The target is a DUF2513 domain-containing protein: MVFQPNEDYNKMVMLYIRDNLTYRSSGKPIIIKPRHIWSCNKNCDYLLICLTVEYLCIKGLLIRQRNDVSPKATNIIGISEIGFEYIDLIENSSIWDKVKTGFSVDKFLSFINTGLSIAEIITKLSL

The starting binder is a nanobody, numbered sequentially along its chain: QVQLQESGGGLVQAGGSLRLSCAKSGRTLSGYPMGWFRQAPGKEREFVAAINYRGTITNYADSVKGRFTILRDKGMNTAYLQMNSLEPEDTAVYYCAAGGGSAGGGSYFEFWGQGTQVTVSS

All structures and outcomes here come from computation, not from experiment.

What is the expected affinity change when binder Tyr53, in CDR2, goes to Ile? A decrease, so the starting design remains the reference, the best design so far. Tyr53 lies against target Arg18, and a short, branched side chain may be a poor substitute for a flat ring beside arginine. The variant has no reliable modelled pose, so this is only an inference.

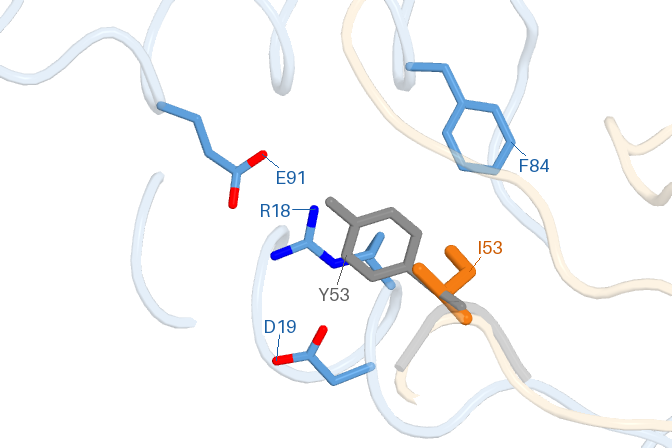
Tyr53 to Ile near target Arg18 and Asp19, with the old side chain gray, the new one orange and target residues blue. The close-ups each come from a single predicted structure, whose polar contacts are dashed; the text counts only contacts that most of the models share.

Would you expect Asn52 to Asp together with Tyr53 to Lys to help the binder engage the target? No, the pair should hinder engagement. In the reference, Asn52 hydrogen-bonds to the backbone of target Asp19. The new contacts are uncertain, but both changes could bring like charges together: Asp52 near target Asp19, and Lys53 near target Arg18.

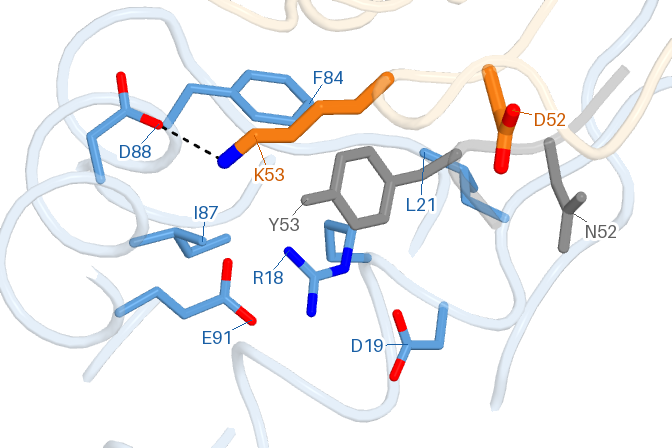
Asn52 to Asp and Tyr53 to Lys, with target Arg18, Asp19 and Leu21.

Is it true that Tyr53 to Gln with Asn59 to Tyr would leave predicted binding unaffected? No, it would drop. Asn59, also in CDR2, touches target Tyr23 and Arg24 and hydrogen-bonds to the Tyr23 backbone. A bulky ring might disrupt that bond, but the variant cannot be placed reliably, and losing the binder's Tyr53 ring could be enough.

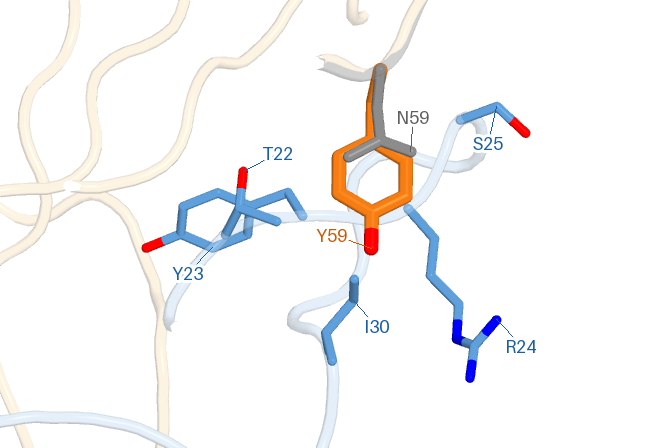
Asn59 to Tyr, laid onto the reference pose beside target Tyr23 and Arg24.

How is affinity expected to respond to Gly101 to Arg, in CDR3? It falls. Gly101 only grazes target Tyr23, Ile63, Ile77 and Gly78. No dependable pose emerges with arginine, which may lack room or restrict a loop that needs glycine's flexibility.

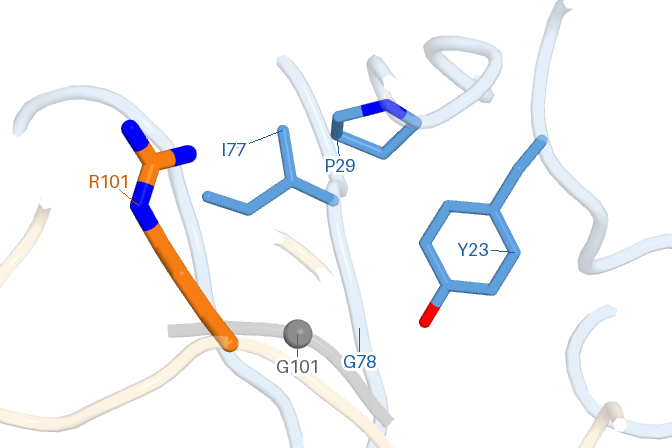
Gly101 to Arg, with target Tyr23, Ile77 and Gly78.

Should the neighboring change, Gly100 to Gln, help the binder engage? No, predicted engagement is about the same, and the reference stands. Gly100 forms backbone-to-backbone hydrogen bonds with target Gly78 and Ile79. Glutamine instead rests against Ile79 and bonds to that residue's backbone, while its own backbone bonds to target Tyr23. Binder Arg27 also loses its hydrogen bond to the backbone of target Leu116. Gains and losses appear to cancel.

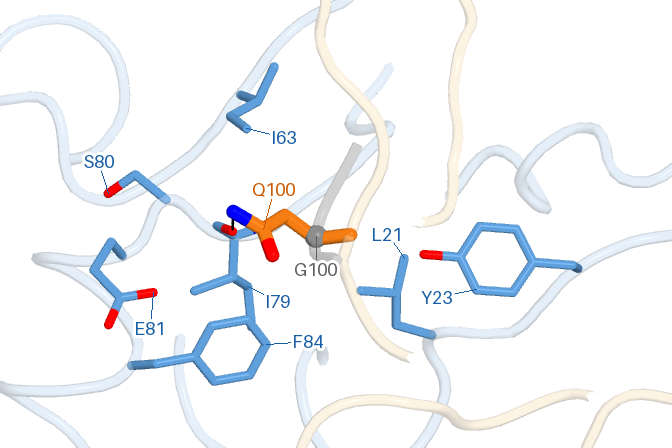
Gly100 to Gln, with target Tyr23 and Ile79.

Would Arg27 to Tyr, in CDR1, leave predicted binding unaffected? Yes, essentially, and the change is not kept. Arg27 forms a salt bridge with target Glu85 and reaches the Leu116 backbone, whereas tyrosine finds no lasting partner. Binder Ser30 also loses its contact with target Phe84 and its backbone bond to target Asp88. These contacts seem more dispensable than they look.

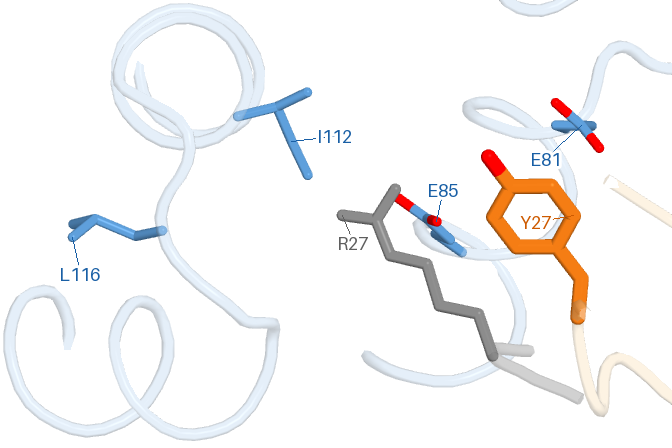
Arg27 to Tyr, with target Glu81, Glu85 and Leu116.

What affinity change is expected for Pro33 to Ser, also in CDR1? A decrease. Pro33 sits against target Leu21 and Tyr23. A small, polar serine probably covers this hydrophobic patch less well, though its placement is unresolved.

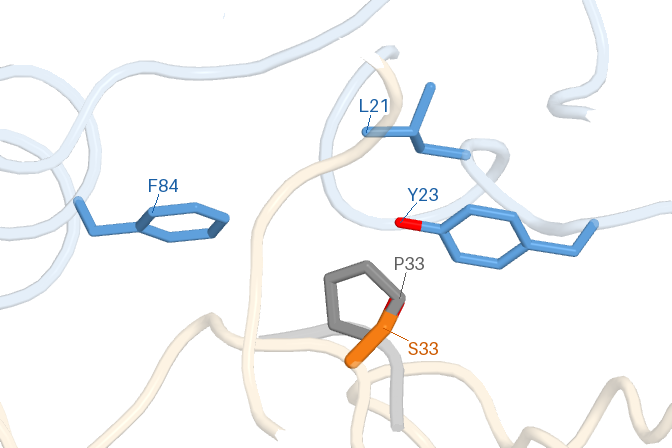
Pro33 to Ser, with target Leu21, Tyr23 and Phe84.

Would you expect Pro33 to Asp to help the binder? No, it should hinder engagement. Again there is no trustworthy pose, but burying a carboxylate against target Leu21 and Tyr23 would strip it of water without supplying an opposite charge.

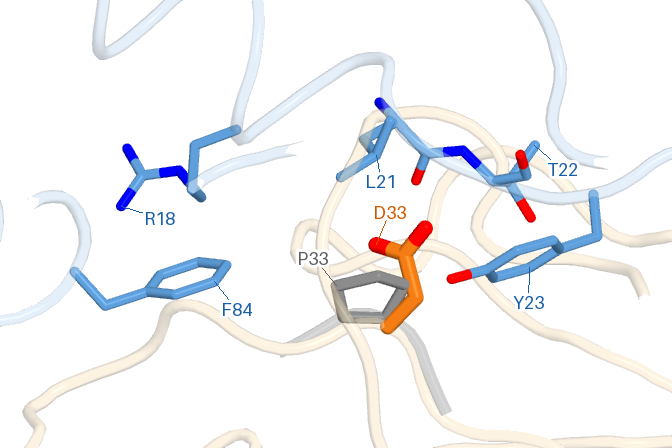
Pro33 to Asp, laid onto the reference pose near target Leu21 and Tyr23.

Is predicted binding indifferent to Arg54 to Tyr, in CDR2? No, it drops. Arg54 makes a salt bridge with target Asp19, although it also lies near the positive target Arg18. Tyrosine removes both attraction and repulsion. Its contacts cannot be assigned, but the result suggests that the attraction matters more.

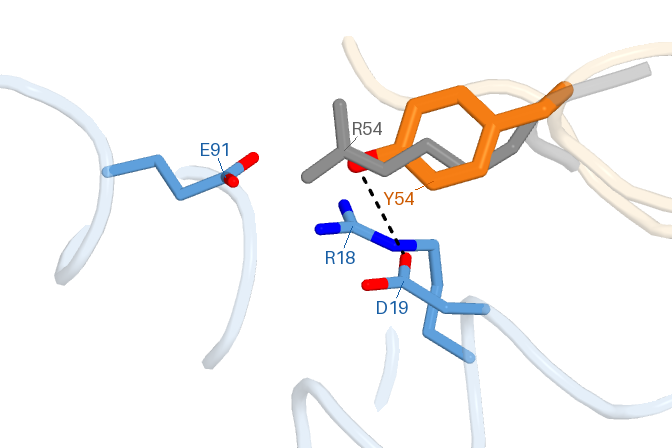
Arg54 to Tyr, with target Arg18 and Asp19.

What does Gly101 to Glu do to the binder's expected affinity? It lowers it, leaving the docking uncertain. Since both charges fare poorly beside target Ile77 and Gly78, added bulk or lost backbone freedom is a likelier cause than the sign of the charge.

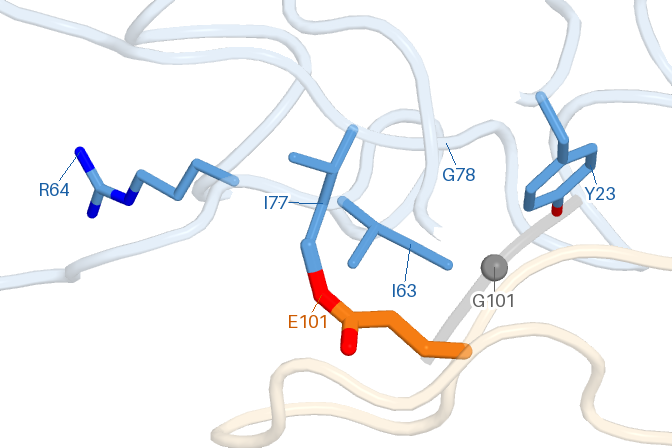
Gly101 to Glu, with target Ile63, Ile77 and Gly78.

Would you expect Pro33 to Val with Arg54 to Lys to help the binder engage? Yes, it should help, and this variant becomes the reference. Valine keeps the hydrophobic contact with target Leu21 and Tyr23. Lysine keeps the salt bridge to target Asp19 without the close approach to Arg18. Binder Leu29 now settles against target Phe84 and Glu85 but loses its backbone bond to Asp88, while binder Arg27 and Ser30 let go of target Leu116 and Phe84, respectively. This trial cannot divide the credit between the two changes.

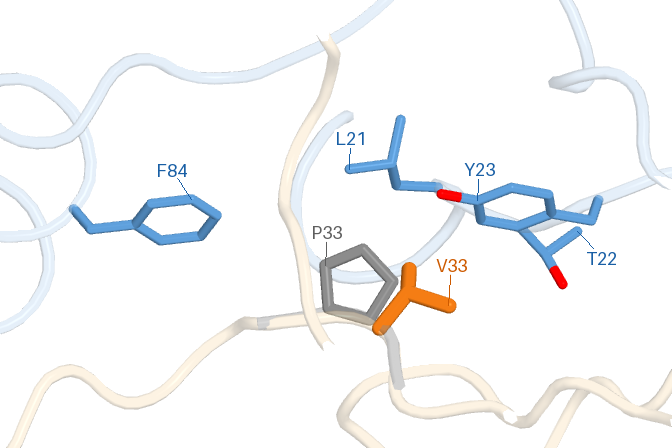
Pro33 to Val, with target Leu21, Thr22 and Tyr23.

Is it true that Leu29 to Arg with Gly31 to Ile would leave predicted binding unaffected? No, it would drop sharply. In CDR1, Leu29 leans on target Phe84 and Glu85, while Gly31 just brushes target Arg18 and Phe84. Arginine may spoil a nonpolar contact, or isoleucine may crowd the loop. With paired changes and no credible pose, the cause remains open.

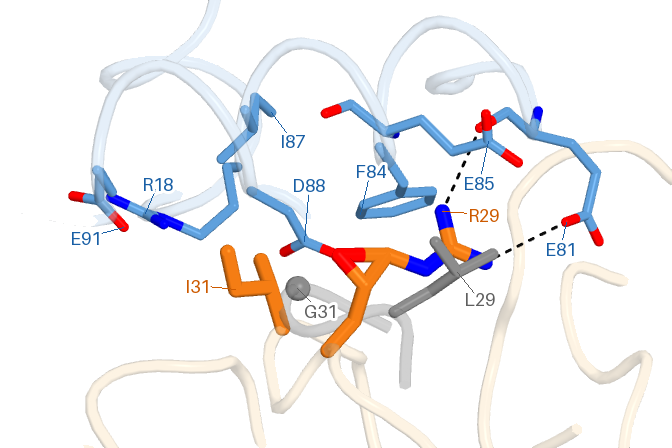
Leu29 to Arg and Gly31 to Ile, with target Arg18, Phe84 and Glu85.

What is the expected affinity change for Tyr32 to Leu, in CDR1? A large increase, making this the new reference. Both side chains contact Phe84 on a target helix, but with leucine, binder Leu29 and Phe111 also reach target Glu81. The smaller residue may let the binder sit more snugly on that helix. Some contacts lapse: binder Phe47 with target Gly27, and binder Ala50 and Asn59 with target Tyr23.

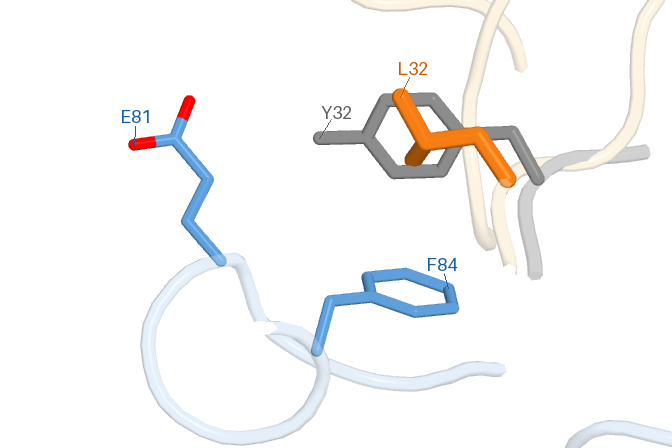
Tyr32 to Leu, with target Glu81 and Phe84.

Should Tyr108 to Phe, in CDR3, help engagement? Yes, it is predicted to help, and the change joins the reference. Tyr108 lies against target Tyr23 and hydrogen-bonds to the backbone of target Thr22. Phenylalanine gives up that bond but touches both Leu21 and Tyr23 of the target, while binder Leu29 loses contact with target Glu81. A wholly nonpolar ring apparently suits this patch better.

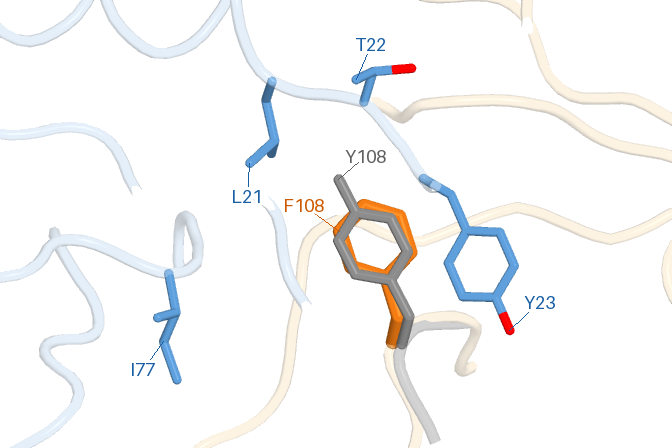
Tyr108 to Phe, with target Leu21, Thr22 and Tyr23.

Would returning binder Val33 to Pro leave predicted binding unaffected? No, it would fall steeply, so valine stays. Both residues touch target Leu21, and proline adds Thr22. Binder Arg27 gains contact with target Glu85, while binder Asn59 loses a hydrogen bond to target Thr22. These shifts hardly explain so large a drop, and proline's constrained backbone may contribute. The trial does isolate valine as important in this background.

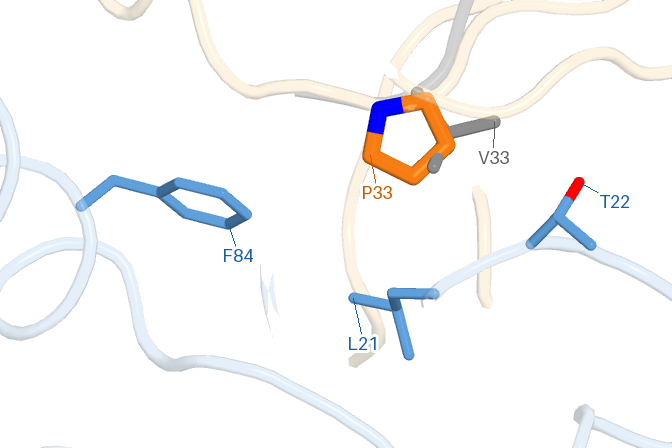
Val33 to Pro, with target Leu21, Thr22 and Phe84.

What affinity change is expected for Ala103 to Arg, in CDR3? None to speak of, so the reference is retained. Alanine only skims target Ile63, and arginine is similarly loose against Ile63 and Asn67. Binder Phe108 gains contact with target Thr22, but position 103 itself seems peripheral.

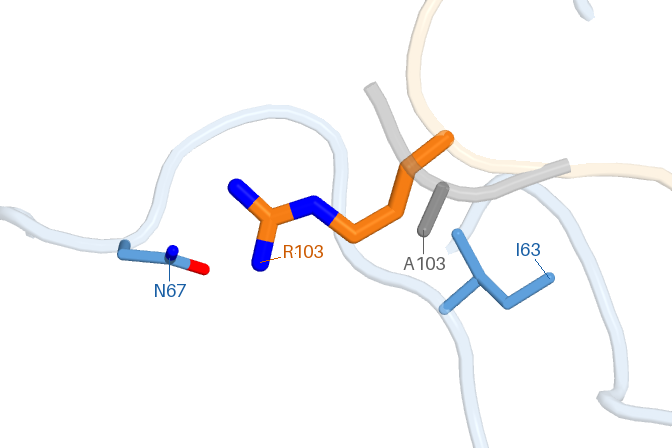
Ala103 to Arg, with target Ile63 and Asn67.

The best design carries Tyr32 to Leu, Pro33 to Val, Arg54 to Lys and Tyr108 to Phe, and is predicted to bind far better than the start, with a confidently modelled interface: QVQLQESGGGLVQAGGSLRLSCAKSGRTLSGLVMGWFRQAPGKEREFVAAINYKGTITNYADSVKGRFTILRDKGMNTAYLQMNSLEPEDTAVYYCAAGGGSAGGGSFFEFWGQGTQVTVSS

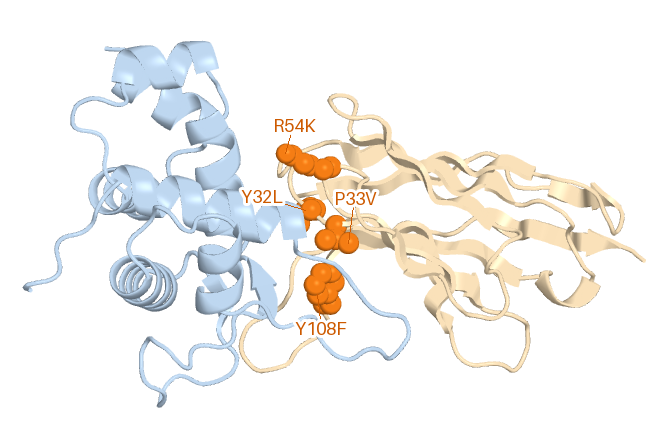
The final complex, with the target pale blue, the binder pale orange and side chains that differ from the start as orange spheres.

The predictions favor a binder that covers two hydrophobic patches on this target. Target Leu21 and Tyr23 take nonpolar partners: binder Val33, Phe108 and Phe109, supported by framework Phe37 and Phe47. Target Phe84 takes the aliphatic binder residues Leu29 and Leu32. Beside these patches, the favored binder has an aromatic ring at 53 against target Arg18 and a positive charge at 54 for target Asp19. It also keeps hydrogen bonds from Leu29 and Ser30 to target Asp88, and from Asn52, Asn59 and Gly100 to the target backbone.

The predictions argue against serine, aspartate or proline at binder position 33, large charged residues in place of Gly101, and losing the ring at 53 or the charge at 54. They also disfavor Arg29 combined with Ile31. Binder positions 27, 100 and 103 tolerate the changes tried, but gain nothing from them.